Designing an antibody Fv against a DUF1059 domain-containing protein

The chemical problem at this site was how to cover a small hydrophobic patch while accommodating the charges of both signs around it. The target was a DUF1059 domain-containing protein from the Patescibacteria group, and the surface in question was mostly helical, with a short connecting loop. All structures and binding effects described here were computed, and none was measured.

Target sequence: MVYTFTCSQGHDPVTFTAEAENDDEAVAKLMEEARGHLAEVHPDLASMSPDQTKQVIISNWTKSES

Starting Fv: VH: QVQLQESGPGLVKPSETLSLTCTVSGGSISESGYFWGWIRQPPGKGLEWIGSISSKGRTDYNPSLKSRVTISVDTSKNQFSLKMNSMTAADTAVYYCAREEYLTDPDDSGSLYDVADYWGQGTLVTVSS VL: QSALTQPPSVSGAPGQRVAISCTGSSAYIGSGLYVHWYQQLPRTAPKLLIYGNSNRPSGVPDRFSGSQSGTSASLVITGLQPEDEADYFCQSIQMLPYVYVFGTGTKVTVL

Backbone model:
Amino acid sequence: MVYTFTCSQGHDPVTFTAEAENDDEAVAKLMEEARGHLAEVHPDLASMSPDQTKQVIISNWTKSES
Amino acid sequence: QVQLQESGPGLVKPSETLSLTCTVSGGSISESGYFWGWIRQPPGKGLEWIGSISSKGRTDYNPSLKSRVTISVDTSKNQFSLKMNSMTAADTAVYYCAREEYLTDPDDSGSLYDVADYWGQGTLVTVSS
Amino acid sequence: QSALTQPPSVSGAPGQRVAISCTGSSAYIGSGLYVHWYQQLPRTAPKLLIYGNSNRPSGVPDRFSGSQSGTSASLVITGLQPEDEADYFCQSIQMLPYVYVFGTGTKVTVL
């Protein structure tokens, strides 16, 4: 299954994808991408805890068959 | 089962550069979703996180060490490495490599825990003239 | 100044209860930040013992338990055994910059 998360907060859209067998695996893969993006592009949001970041990802991701 | 093993010199002269390598077996360092970290422990003292790297090359470093530390990954060898410049006697420690992983709780779907779940056995590095 | 402070040592006789505190600030404990615990047996690497304040990985006996309240966390060992003699470290995450933070460590001695 392919999980897709797009960030467009104050910039052109940036899309992250992860191929995963379940939601927990997808979160771990997307968190790896999101940590870099938050630190470099959204330093004012980089203080979000892992829980808060996970909630944003899950609330905005899409799933598709691979 | 994932296993990690440190390798490198046990003795480094003051002002020189430490170079350590961690070899990963039983798993692939190129698998996304993990960070690969270095932690050190001076003899008889506590743990100090040095930094970590993902398979895609993203690094995070302890600010107290950032100016003299480089962590790198070589996915073709299933290894990641630590270089630390300008070594002093205060840098004498056991150096561990570890896999950093996100864990969840099935009873709390909102939670995410960042932990070091697999550690190498450690290698003592002594800084002495 | 250590971000996560633990007592240097605690002791108990076999079968007794010991508790280890991990004290920090809201930058490290609470508000979506969790405490994890590691056991380091003599001359070995640390091993994950408790994660997410209170969860035990597979293979960790239920005599080990953890909790968090306010800006403090606690590891409790009941039914203390000689093999529990080890150093124990708490760990959390600092978010800005992203850093693993370990507590100062506690040596548990079994009398």

Residues are numbered sequentially along each chain, not by an antibody convention. Binder residues are marked VH or VL, and unmarked residues belong to the target. In the starting model, VH CDR-H3 covered V27, A28, M31 and P50, CDR-H1 and CDR-H2 met the acidic E32 and E33, and VL CDR-L3 lay along A46 to P50. Both chains converged on R35. Each trial made one mutation in the parent, meaning the best design up to that point.

1. The VL Y98A variant was predicted to bind the target far worse than the parent. This CDR-L3 tyrosine had rested against R35, and with alanine the complex could not be modelled reliably. An aromatic ring offers an arginine a broad surface that a methyl group cannot, which may explain the loss. The tyrosine stayed.

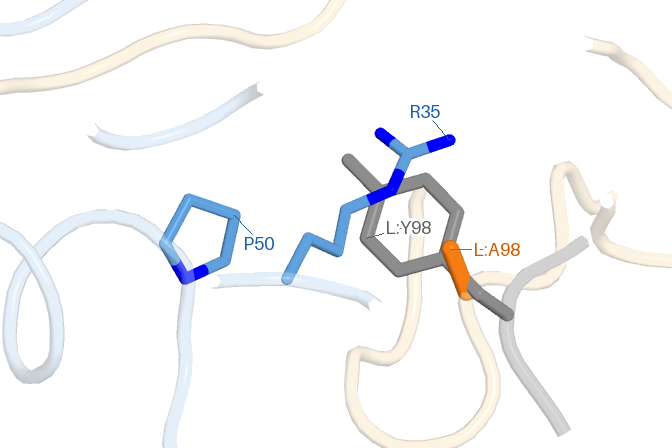
VL Y98A is shown with target R35 and P50, with the old side chain in gray, the new one in orange and target residues in blue. Only one of the repeated predictions is pictured each time, with dashes for its possible hydrogen bonds; the text counts only contacts that most of the models share.

2. In terms of predicted binding, VH S111D was a large step backward, and it was discarded. The CDR-H3 serine had made a backbone hydrogen bond with K54. An aspartate might seem a good match for that lysine, but the variant gave no trustworthy binding geometry. Possibly the carboxylate came too near the acidic D51, or disturbed the loop's conformation.

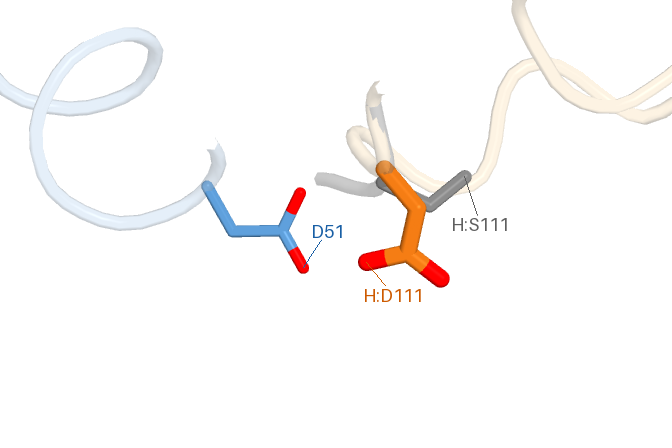
VH S111D is shown with target D51.

3. Introducing VH S54T improved predicted binding, and this variant became the parent. In CDR-H2, serine had both touched E32 and hydrogen-bonded to it, whereas threonine kept the contact without the hydrogen bond. The contacts alone therefore did not explain the gain. The added methyl group may have fitted the space better or steadied the loop.

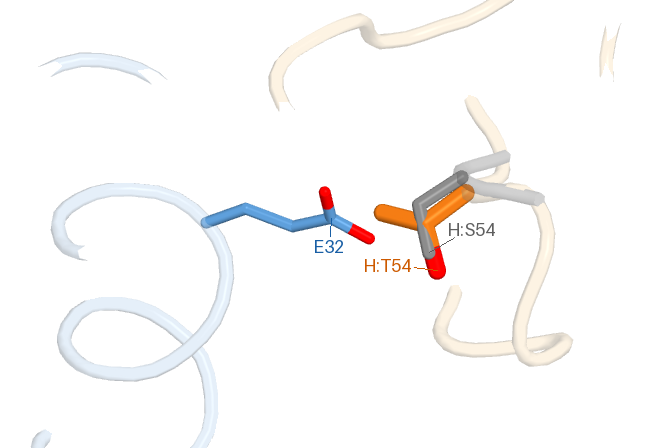
VH S54T is shown with target E32.

4. VH D114R sharply lowered predicted affinity and was rejected. The CDR-H3 aspartate had formed a salt bridge with R35, and with arginine in its place no dependable complex emerged. The likely reason was that the mutation removed a counter-charge and put a bulky cation beside the target's own.

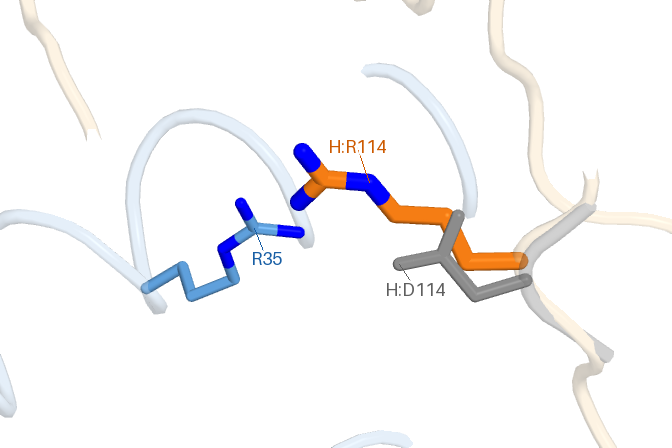
VH D114R, laid onto the parent's pose, is shown with target R35.

5. The VH L112V variant was expected to bind worse, so leucine was retained. This CDR-H3 leucine had nestled among V27, M31, P50 and K54, with a backbone hydrogen bond to D51. Valine preserved all of that except the contact with V27. Nearby, VH T104 no longer leaned against D24, and VH S111 lost its backbone bond to K54. The shorter side chain apparently underfilled the patch and loosened the surrounding loop.

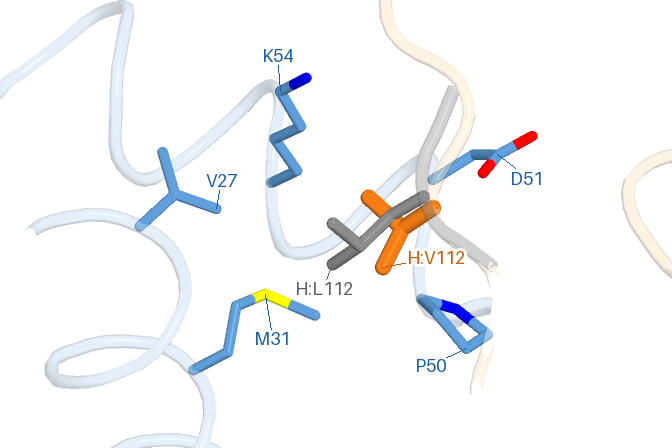
VH L112V is shown with target V27, M31, P50, D51 and K54.

6. For modelled binding, VH L112W was a major setback and was not kept. Where leucine had spanned the patch from V27 to P50, tryptophan left the Fv without a credible placement. The indole was probably too large and rigid for that space, although there were no reliable contacts to confirm it.

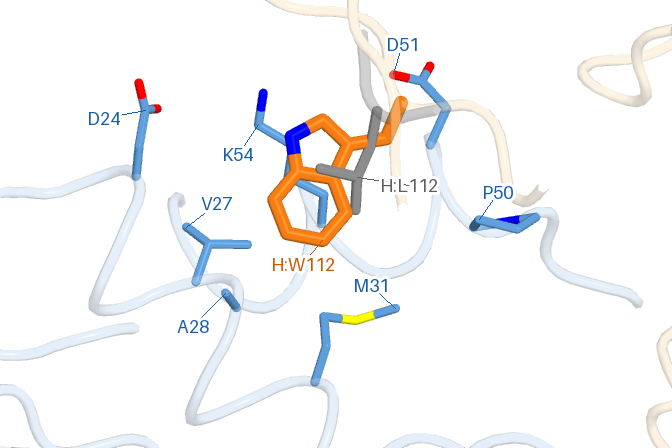
VH L112W is shown with target D24, V27, A28, M31, P50, D51 and K54.

7. With VH L112S came a steep decline in predicted binding, and the parent stood. Serine made no consistent contact with the target. VH Y102 also lost its hydrogen bond to R35, and VH T104 came away from D24. A small polar side chain offers little to a hydrophobic patch, and the wider losses suggested that leucine had helped seat the rest of CDR-H3.

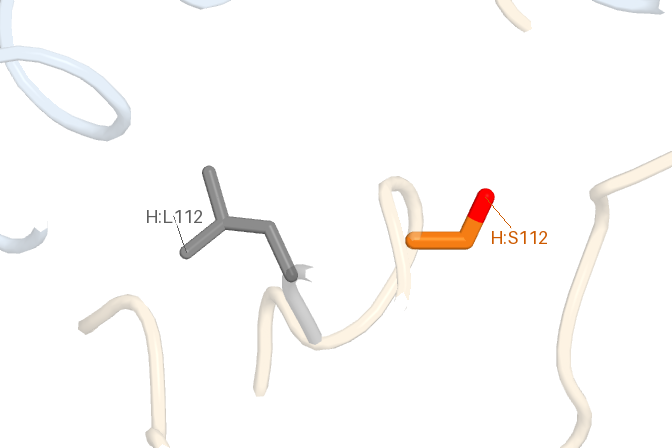
VH L112S is shown with the parent laid onto the new pose and no target residue near enough to be drawn.

8. VL Y34H raised predicted affinity, and it joined VH S54T in the new parent. The CDR-L1 tyrosine had lain against D51 and hydrogen-bonded to it, and histidine did the same, so the contacts left the gain unexplained. Imidazole is a more compact donor and can become protonated beside a carboxylate, either of which might have suited this spot.

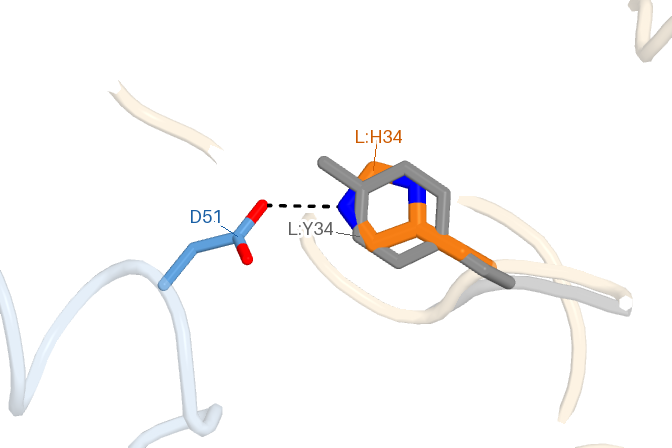
VL Y34H is shown with target D51.

9. The VH K56R variant was computed to bind far worse and was dropped. Like lysine, arginine at this CDR-H2 position formed a salt bridge with E33, but the surroundings shifted. VH R58 exchanged its contact with G36 for one with H37, VH S32 reached K29, and VH S52 gained a hydrogen bond to R35. The like-charge approaches of VH E31 to E25 and VH R58 to R35 also disappeared. Little of this looked harmful, so the contacts did not account for the penalty, though the larger guanidinium may have nudged the Fv into a poorer fit.

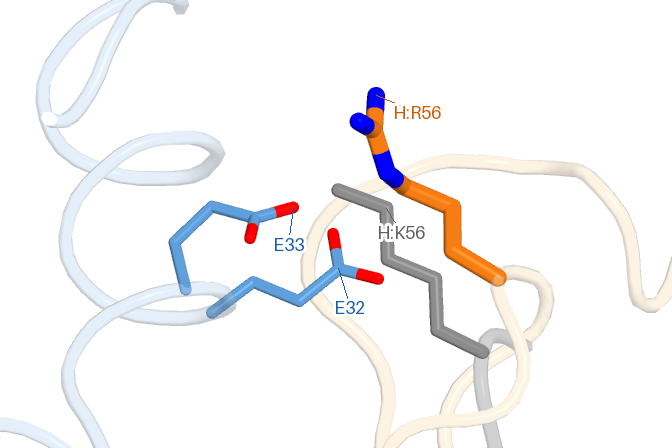
VH K56R is shown with target E32 and E33.

10. In predicted binding, VL L96P was neither a gain nor a loss, and the parent kept its leucine. Proline lay against A46 and S47 just as leucine had, while its CDR-L3 neighbours picked up contacts, VL M95 with M48 and VL Y98 with P50. Either nonpolar side chain seemed adequate at this edge of the site, and the extra contacts brought no evident benefit.

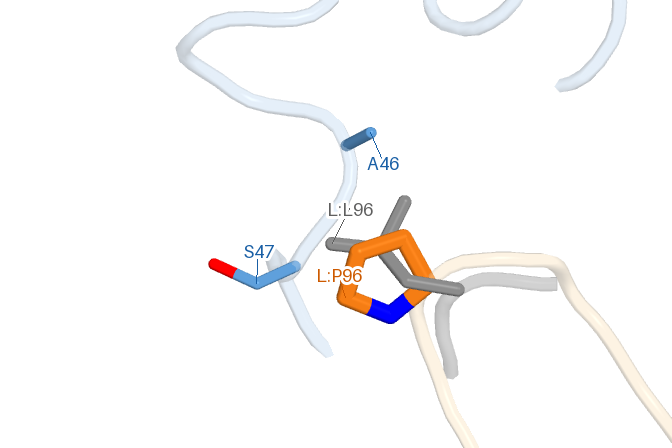
VL L96P is shown with target A46 and S47.

11. Introducing VL Y98R produced a large fall in predicted binding, and it was set aside. The ring that had lain against R35 was gone, and no convincing arrangement of the complex was found. Arginine has a flat end group, but its positive charge would presumably have been unwelcome beside R35.

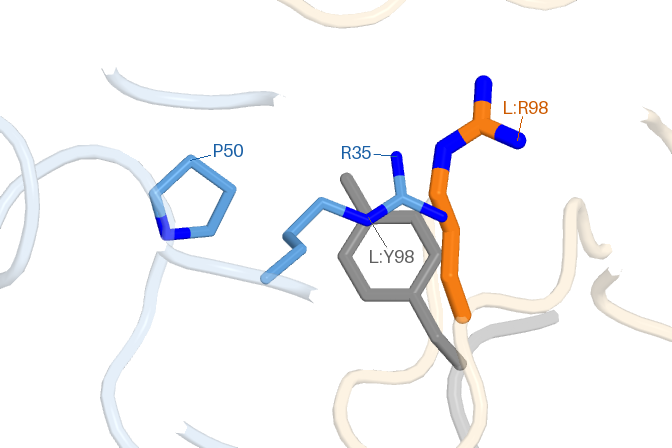
VL Y98R, laid onto the parent's pose, is shown with target R35 and P50.

12. VL Y98K greatly lowered expected affinity and was not carried forward. With lysine replacing the tyrosine beside R35, the binding geometry was again uncertain. Repulsion may have contributed, but neutral alanine had also fared badly. The simplest explanation for all three substitutions was loss of the tyrosine ring.

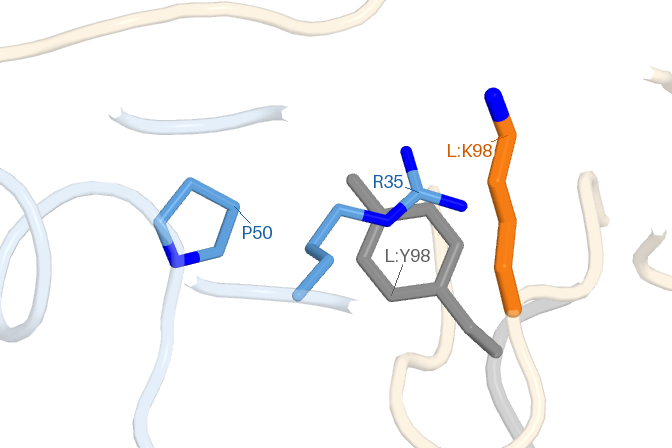
VL Y98K, laid onto the parent's pose, is shown with target R35 and P50.

13. The VH T104R variant was predicted to bind much worse, so threonine remained. That CDR-H3 residue had touched and hydrogen-bonded to D24. Arginine made a salt bridge with D24 but also brought its charge close to K54. Elsewhere, new contacts included a salt bridge from VH E100 to R35, while VH R58 left G36. The repulsion and the rearrangement may together have outweighed the new ion pairs.

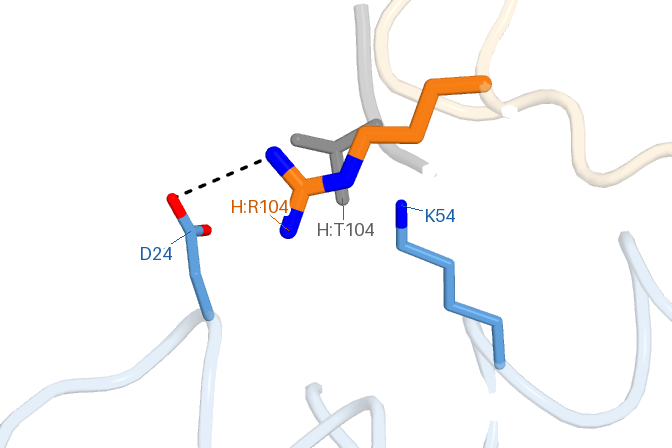
VH T104R is shown with target D24 and K54.

14. In terms of computed binding, VH Y102L fell far behind the parent and was discarded. This CDR-H3 tyrosine had covered A28 and M31 and hydrogen-bonded to R35, whereas leucine touched only M31. There were smaller changes elsewhere, with VL L96 leaving S47 and VL M95 reaching M48. Tyrosine seemed to suit the boundary between nonpolar and charged surface because it supplied both a broad ring and a hydroxyl.

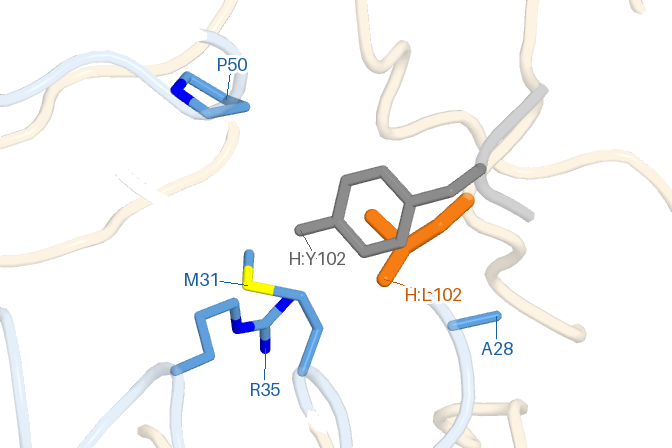
VH Y102L is shown with target A28, M31, R35 and P50.

15. Introducing VH L112Y caused a large drop in predicted binding, and the parent was unchanged. Tyrosine reproduced leucine's contacts with V27, M31, P50 and K54, as well as the backbone bond to D51. However, VH Y102 lost M31 and its hydrogen bond to R35, meeting D24, V27 and K54 instead, and VH T104 lost its hydrogen bond to D24. The larger ring appeared to fit only by displacing its neighbours. Together with valine, serine and tryptophan, this pointed to a space closely matched to leucine.

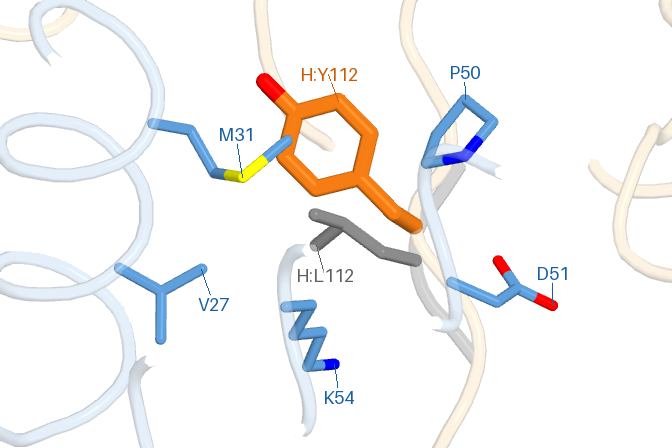
VH L112Y is shown with target V27, M31, P50, D51 and K54.

The best design overall carried VH S54T and VL Y34H. It was predicted to bind far better than the starting Fv, although confidence in its modelled interface was only moderate.

Final Fv: VH: QVQLQESGPGLVKPSETLSLTCTVSGGSISESGYFWGWIRQPPGKGLEWIGSITSKGRTDYNPSLKSRVTISVDTSKNQFSLKMNSMTAADTAVYYCAREEYLTDPDDSGSLYDVADYWGQGTLVTVSS VL: QSALTQPPSVSGAPGQRVAISCTGSSAYIGSGLHVHWYQQLPRTAPKLLIYGNSNRPSGVPDRFSGSQSGTSASLVITGLQPEDEADYFCQSIQMLPYVYVFGTGTKVTVL

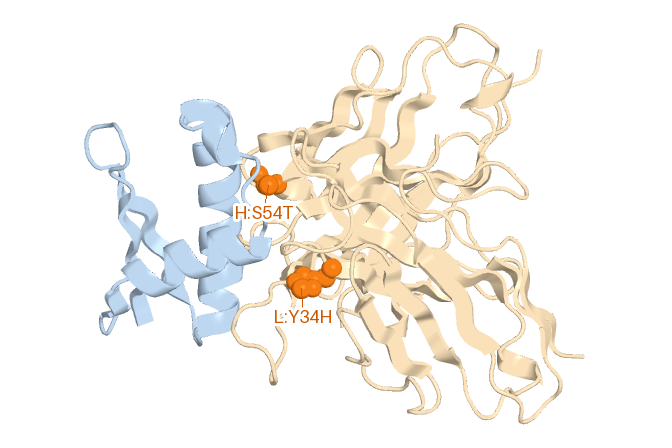
The final complex is shown with the target in pale blue, the binder in pale orange and the side chains that differ from the start as orange spheres.

For this target, the predictions favored a closely fitted CDR-H3, with leucine at VH 112 on the V27, M31 and P50 patch and tyrosine at VH 102 linking A28 and M31 to R35. Around R35 they favored an acid at VH 114 and the tyrosine ring at VL 98. The polar rim was best served by threonine at VH 54 against E32, lysine at VH 56 against E33, threonine at VH 104 against D24, serine at VH 111 by K54 and histidine at VL 34 against D51. VL 96 accepted leucine or proline. The predictions argued against smaller or bulkier residues at VH 112, removing either tyrosine beside R35, adding cations near R35 or K54, and placing an acid at VH 111. Even a swap that kept its charge and salt bridge could be costly in the models, so each side chain had to suit its neighbours as well as its partner on the target.